The target was small ribosomal subunit protein bS6 from Thermotogota.

Target sequence: MRIYETMFIIKPDVSEEERNKLVENVKKFLEERVKAQVETVDRWGIRKLAYKIGKYFEGDYTVMYFRSNGQGLDQLENYFKVHPEFMRWQTFRREDLEKKERRAARQKTGETQENVSQEESSTN

Starting binder sequence: DEERRSLIAEIFSYMFMYFGDDPSRLSEEDRRLHEKFARIIFDEDASIETLKQALEELERLMSQ

Here is the predicted structure of the unmutated complex.
């Protein structure tokens, strides 16, 4: 089972009620279409963009943390592309967290090698 | 914590502009850069200085 995070930005002039609904719809898509286990939905709120997107200088940021076998992620990308309320999105595989979980499991069996877990983490 | 999220938000919006929406179409060098920045923004232990340096690096890439 793989670990993912998806970050996306909603247009800030979409009403708060509609932004909440859009976030819930992404969660439902992950659960129903991607068959993901969504573990957290973290609303960061309206934040400054590094550059203007269309007429917008801000966006409503959300991060979702989920587990999946990796199937259906192309459909998630397409979902964002076909709904114009989303300005930006990216899904990232958290191999670093997957390695930390394997290290933790080995510690329960008495195998502890910080060097091993550090070597297999992401490059800094 | 609010400063961290604001920096990450700016880095993320730059990443999308520079790398686009499909990392599989990137050159090997750009894919490595994309992975580098992705790991930085999700690293809970990354310092504010590390985040500022990442943003500056992306700004330089965008200006070339």
């Amino acid at each position: 089972m793989r670990i993912y995070e998806t970050m996306f930005i909603i247009k800030p002039d979409v009403s708060e009620e509609e932004r909440n609904k859009l976030v819930e719809n992404v969660k439902k898509f992950l659960e129903e279409r991607v068959k993901a286990q969504v573990e957290t939905v973290d609303r960061w709120g309206i934040r400054k963009l590094a550059y203007k997107i269309g007429k917008y200088f801000e966006g409503d940021y959300t991060v979702m943390y989920f587990r999946s076998n990796g199937q259906g992620l192309d459909q998630l990308e397409n979902y964002f592309k076909v709904h114009p309320e989303f300005m930006r999105w990216q899904t990232f595989r958290r191999e670093d967290l997957e390695k930390k979980e394997r290290r933790a499991a080995r510690q329960k069996t008495g195998e502890t090698q910080e060097n091993v877990s550090q070597e297999e983490s992401s490059t800094n | 914590d609010e400063e961290r999220r604001s920096l990450i938000a700016e880095i993320f919006s730059y990443m999308f502009m520079y790398f686009g929406d499909d990392p599989s179409r990137l050159s090997e060098e750009d894919r490595r850069l994309h992975e580098k920045f992705a790991r930085i923004i999700f690293d809970e232990d990354a310092s504010i200085e590390t985040l500022k340096q990442a943003l500056e690096e992306l700004e330089r890439l965008m200006s070339q």

All structures and outcomes here were computed, so each verdict reflects a prediction about the interface and not a measurement of affinity.

Step 1, F16M+M17I+D21E, was predicted to be harmless. In the binder's first helix, F16 had rested against target R88 and W89, whereas methionine kept only R88, and I17 took over the contact with target Y51. Loop residue 21 switched its salt bridge from target K81 to R88, and binder S13 lost a backbone hydrogen bond to Y51. The starting binder remained the best design so far.

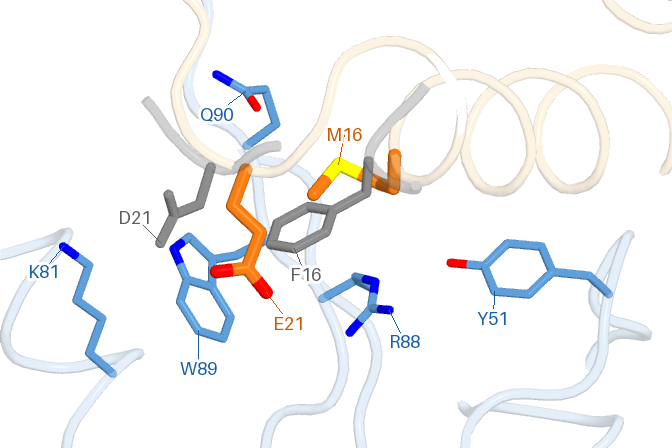
F16M and D21E near target Y51, K81, R88 and W89, with old side chains in gray, new ones in orange and target residues in blue. Dashes in these pictures mark polar contacts in a single prediction; only those that persist from model to model count as bonds in the text.

Step 2, R5Q, left the ranking about level and was not kept. Arginine in the first helix had formed a salt bridge with target D42 but also lay near the similarly charged target R47. Glutamine gave up the bridge, hydrogen-bonded to R47 and still leaned on target W44, so lost attraction and relieved repulsion may have canceled.

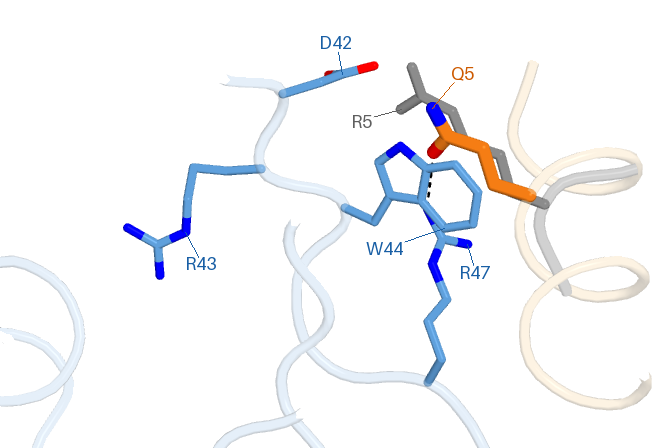
R5Q beside target D42, W44 and R47.

With F16L in step 3, the modelled interface held steady. Like methionine, leucine reached target R88 but not W89. Binder H34 gained a hydrogen bond to target Q90, while binder S13 lost its backbone bond to target Y51. The aromatic ring appeared dispensable, though the edit was not retained.

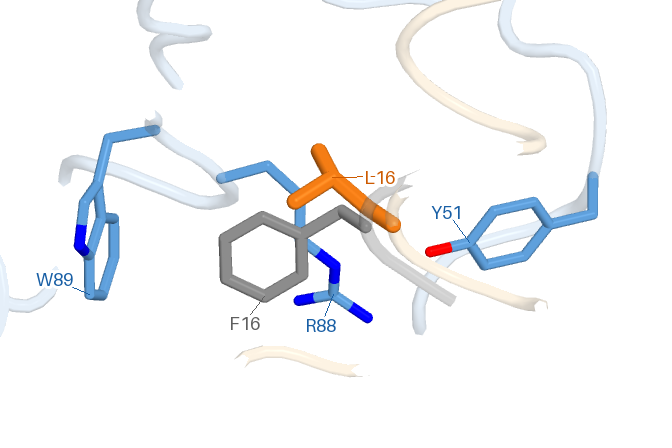
F16L with target Y51, R88 and W89.

Step 4, R39E, was predicted to be harmless and was set aside. This arginine in the second helix had only grazed target D96, and glutamate found no lasting partner, which may explain why charge reversal mattered so little. Binder R5 lost its bridge to target D42, and binder S13 its backbone bond to target Y51, at no evident cost.

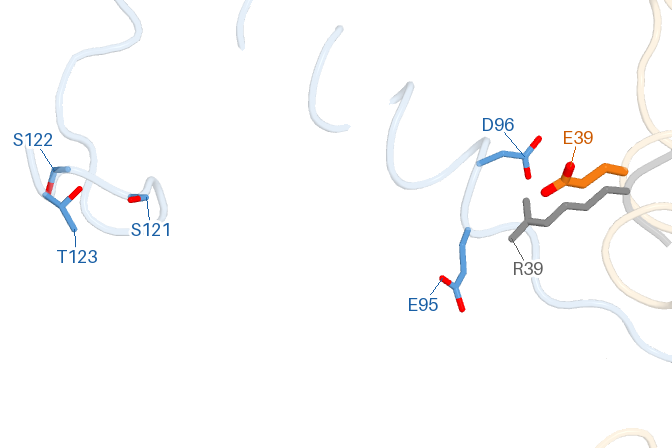
R39E near target E95 and D96.

In step 5, E10V+F16D+D21A ranked about the same and was not adopted. V10 only brushed target A50, and A21 gave up the bridge to target K81. D16 lost target W89 but formed a salt bridge with target R88 and a hydrogen bond to target Y51, so polar contacts may have substituted for ring packing. Binder S13 traded its hydrogen bonds to A50 and Y51 for one to target Y61.

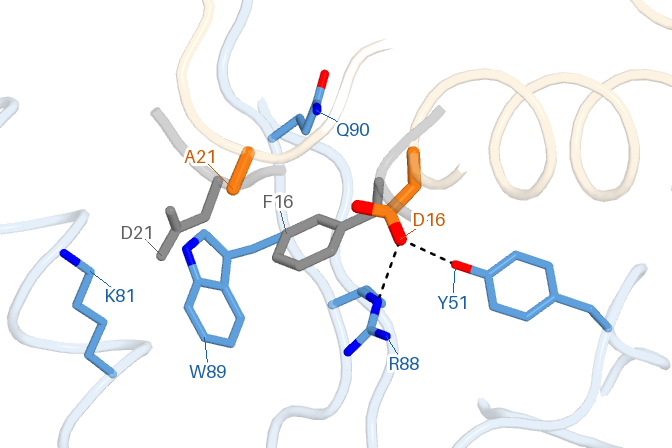
F16D and D21A among target Y51, K81, R88 and W89.

Step 6, E10D, increased predicted affinity and became the best design so far. The shorter acid in the first helix still lay against target A50. Binder S13 gained a hydrogen bond to target Y61, while binder R5 and S6 lost contact with target R47, ending a like-charge encounter for R5. The helix may have settled more comfortably, but similar changes had brought no gain in steps 2 and 5, so the contacts did not fully explain this one.

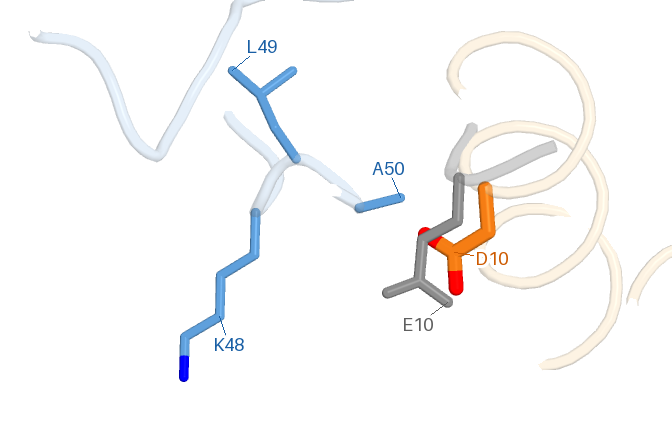
E10D beside target K48, L49 and A50.

The modelled interface deteriorated sharply with E2F+R5K+D10S in step 7, and the edits were dropped. F2 could not reproduce glutamate's salt bridge to target R47, and S10 had little contact with target A50. K5 kept the bridge to target D42 and lay against target W44 and R47. Removing acids near the basic R47 was a plausible cause, though no edit could be singled out.

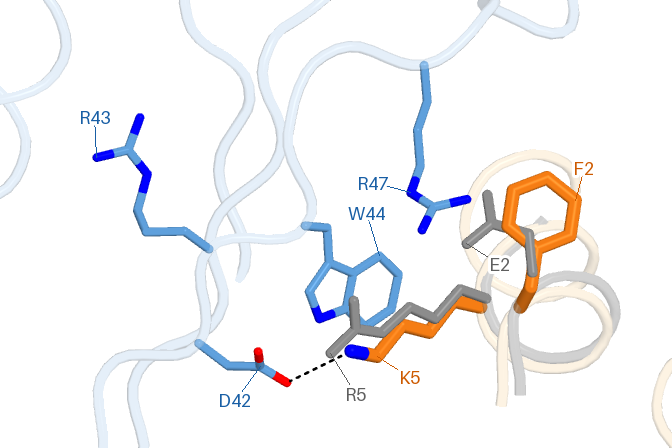
R5K and E2F near target D42, W44 and R47.

Step 8, R5K+M17K+L58I, was predicted to be harmless and was not carried forward. K5 stayed on target W44 without bridging to target D42. K17 lost methionine's backbone hydrogen bond to target Y51 but still lay against that residue, presumably using its long hydrocarbon stem. Position 58, in the third helix, stayed clear of the target.

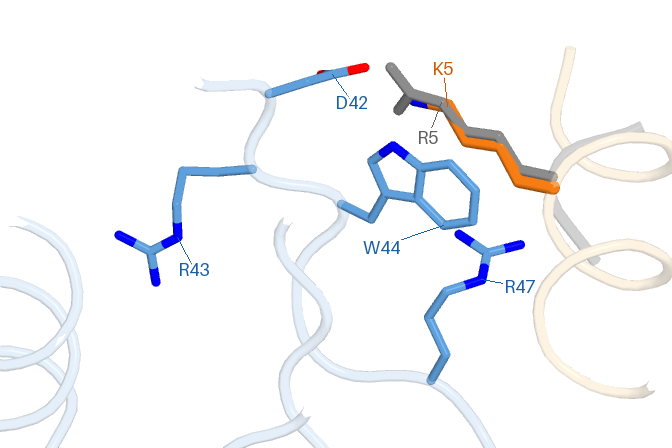
R5K with target D42, W44 and R47.

E44P, in step 9, left predicted affinity essentially unchanged and was not kept. Neither glutamate nor proline at this binder loop position engaged the target consistently, and the loop apparently accommodated proline's restricted backbone.

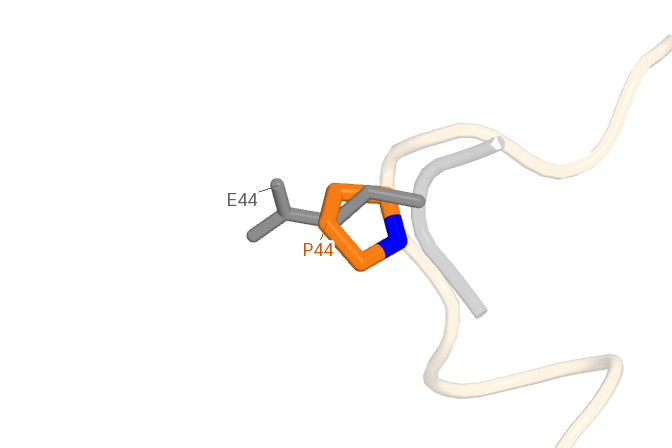
E44P, with no target residue near enough to be shown.

Step 10 made R5K alone, which ranked about level and was not retained. Lysine again lost the bridge to target D42 while staying against target W44. As with glutamine in step 2, the bridge seemed expendable; contact with the tryptophan was what these residues shared.

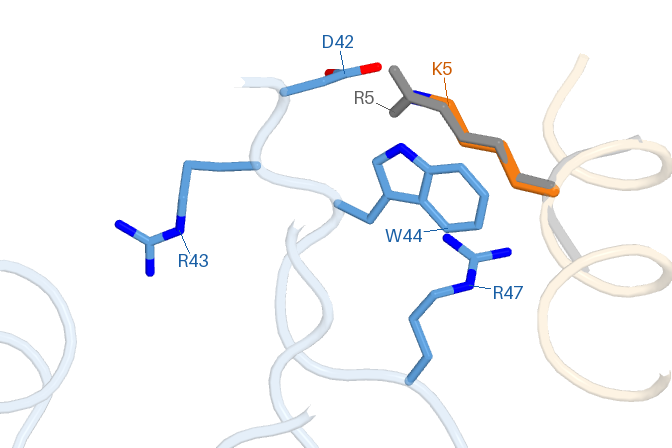
R5K alongside target D42, W44 and R47.

Step 11, R5K+M15Q+A38S, ranked far higher and became the best design so far. M15 in the first helix and A38 in the second had both rested on target F92. Their replacements each hydrogen-bonded to target Q90, a strand residue whose amide can both donate and accept, and S38 kept the F92 contact. Binder F12, R39 and F42 added contacts with target R88, F92 and M7, respectively. Since R5K alone had been neutral and K5 again touched only target W44, the gain probably came from Q15, S38 or both.

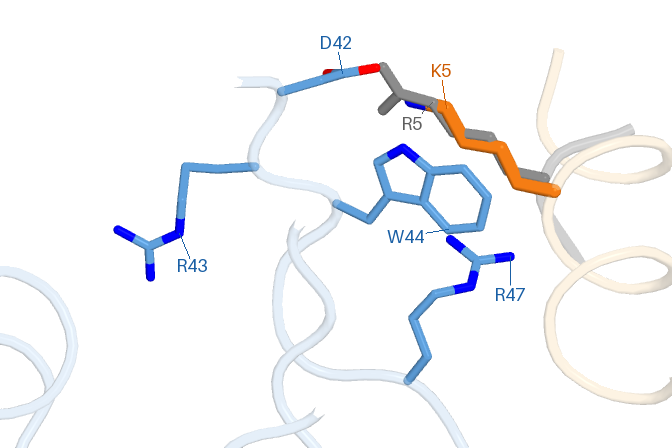
R5K in front of target D42, W44 and R47.

M17N, in step 12, was predicted to be harmful and was discarded. Asparagine still touched target Y51, but binder E2 lost a backbone hydrogen bond to target R47. Isoleucine and lysine had been tolerated here alongside other edits, suggesting that the tyrosine preferred more hydrocarbon surface than asparagine offered. Asparagine's weak helix propensity may also have contributed.

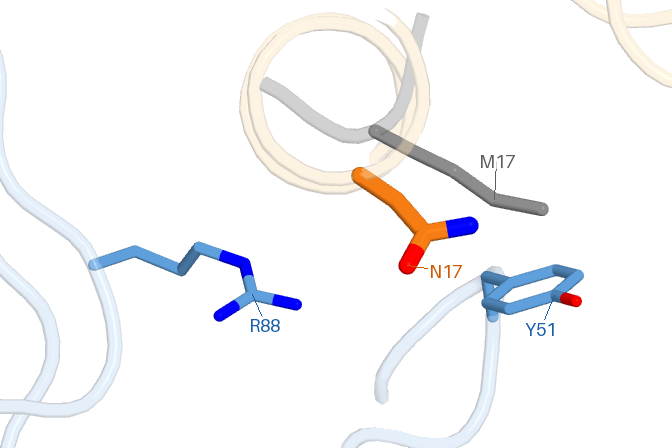
M17N next to target Y51 and R88.

In step 13, I41P lowered predicted affinity steeply and was rejected. Isoleucine had only skimmed target Q90, so the loss of that contact seemed an insufficient reason. Proline lacks the backbone NH that a helix needs and probably distorted the second helix. Consistent with a wider shift, binder S38 left target F92, and binder E2 and S13 lost hydrogen bonds to target R47 and Y61.

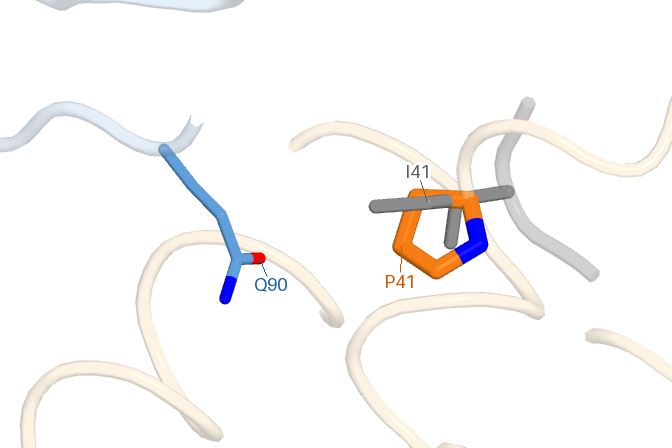
I41P near target Q90.

Step 14, A9E+S13K+E44L, ranked far lower and was abandoned. The binder could no longer be placed on the target with confidence, so there were no new contacts to interpret. Previously, A9 had sat against target Y61, S13 had hydrogen-bonded to target Y51 and Y61, and binder E44 had come to form a salt bridge with target R94. Long, charged side chains may have crowded the first helix's contact face, but the three edits were not separated.

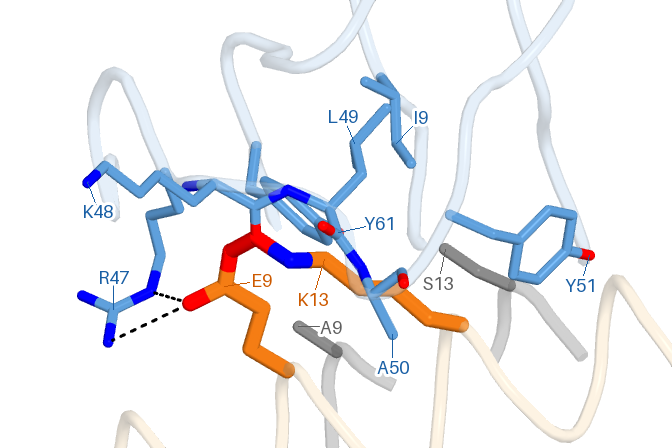
S13K and A9E among target I9, R47, A50, Y51 and Y61.

With D43Q in step 15, the modelled interface deteriorated greatly, and the edit was dropped. Both residues at this loop position made only marginal contact with target R94. However, binder E44 lost its bridge to R94, and binder Q15 and E2 lost hydrogen bonds to target Q90 and R47, although binder F42 gained contact with Q90. Aspartate may have shaped the loop after the second helix or contributed useful charge near R94.

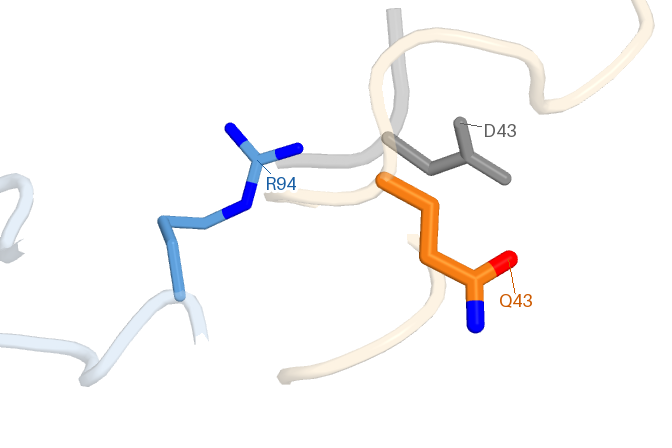
D43Q beside target R94.

Step 16, S13D, was predicted to be helpful and became the best design so far. Aspartate preserved serine's bonds to target Y51 and Y61, and added both packing against target A50 and a hydrogen bond to its backbone. Binder Y14 also bonded to that backbone, binder S6 regained its bond to target R47, and binder I8 reached target M7. A compact carboxylate, able to accept hydrogen bonds from different directions, seemed well suited to this target loop.

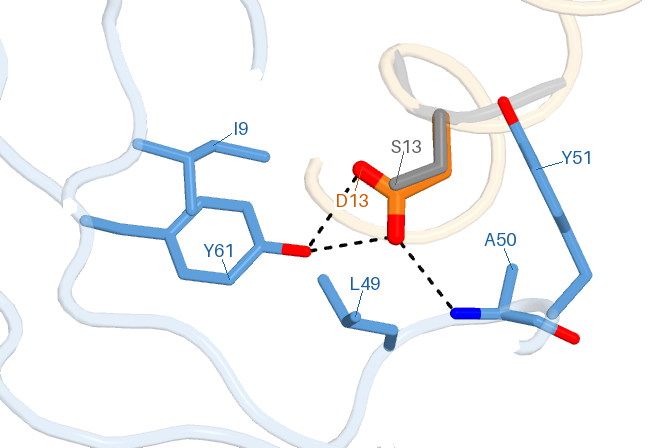
S13D with target I9, L49, A50, Y51 and Y61.

Predicted affinity decreased with I8L in step 17, which was not kept. Isoleucine in the first helix had touched target M7 and W44, whereas leucine reached only W44. Hydrogen bonds from binder S6, Y14 and Q15 to target R47, A50 and Q90 also disappeared. The two residues are equal in size, so the position of the branch probably mattered for seating the helix.

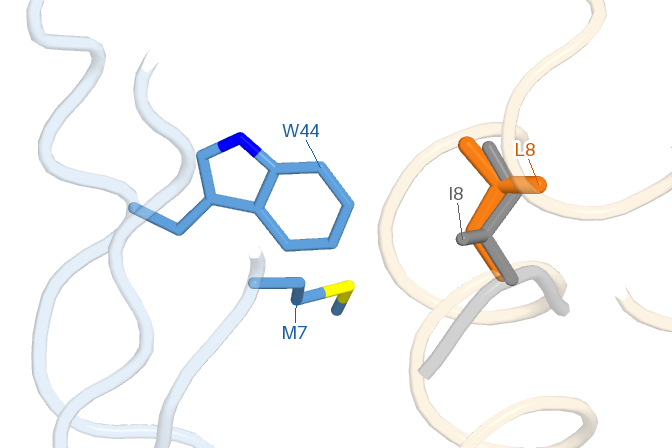
I8L near target M7 and W44.

Step 18, F42L, ranked much lower and was discarded. From the end of the second helix, phenylalanine had contacted target E5, M7, F92 and R94, with a backbone hydrogen bond to R94. Leucine lost M7 and that bond. Binder I8 also left M7, and binder Q15 and S38 both lost target Q90. The smaller side chain probably underfilled the site and loosened the surrounding contacts.

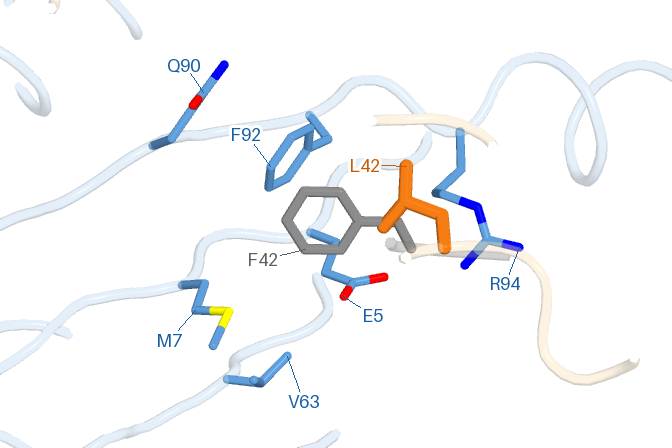
F42L among target E5, M7, Q90, F92 and R94.

A9D+F42E+E44K, in step 19, was predicted to be very harmful and was rejected. The binder took up a different pose, with E42 and K44 off the target. D9, whose alanine predecessor had lain on target Y61, now bridged to target R94 close to the like-charged target D96. Putting charges at two nonpolar contacts while reversing another charge probably made the original pose unfavorable, though each edit's share was unknown.

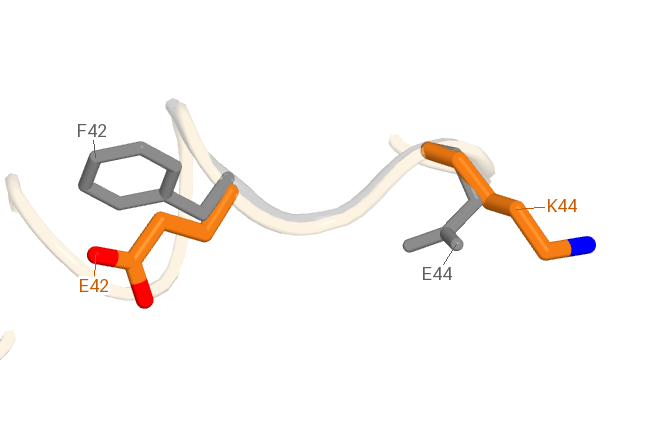
F42E and E44K, with the earlier binder overlaid on the edited binder's pose and no target residue near enough to be shown.

The best design overall came from step 16 and carried R5K+E10D+S13D+M15Q+A38S. It ranked far higher than the starting binder, and its interface was predicted with confidence.

Final binder sequence: DEERKSLIADIFDYQFMYFGDDPSRLSEEDRRLHEKFSRIIFDEDASIETLKQALEELERLMSQ

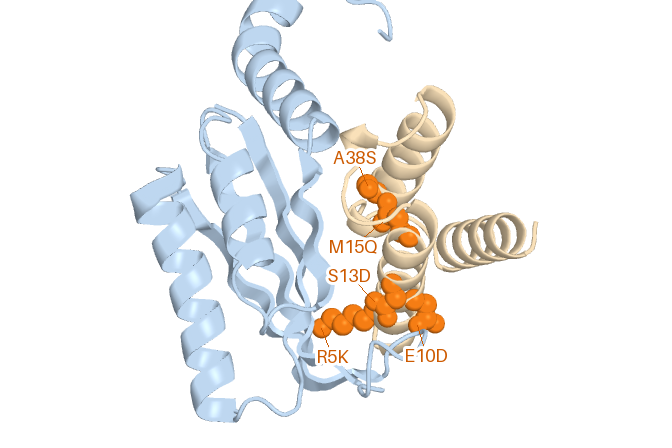
The whole final complex, with the target in pale blue, the binder in pale orange and side chains that differ from the start as orange spheres.

The predictions favored a binder that covered the target's strands with well-fitted nonpolar side chains: phenylalanine at 42 against target M7 and F92, and isoleucine at 8 against target M7 and W44. Binder F12 lay across target M7, I9, R88, W89 and Q90, and binder A9 sat on target Y61, but F12 was never varied and A9 never alone.

Around that core, the predictions favored aspartates at binder positions 10 and 13 by the target's A50 and Y51 loop, and Q15 with S38 as hydrogen-bond partners for target Q90. They also supported keeping binder D43 near target R94 and a side chain with ample hydrocarbon at 17 against target Y51. Binder E2 and E44 paired with target R47 and R94, though their individual value was not established. Binder positions 5, 16, 21 and 39 were tolerant in the designs where they were varied.

The changes the predictions argued against were leucine at binder position 8 or 42, asparagine at 17, proline within the second helix, glutamine at 43 and, on evidence from combined edits only, a charge at 9 or 42 or lysine at 13.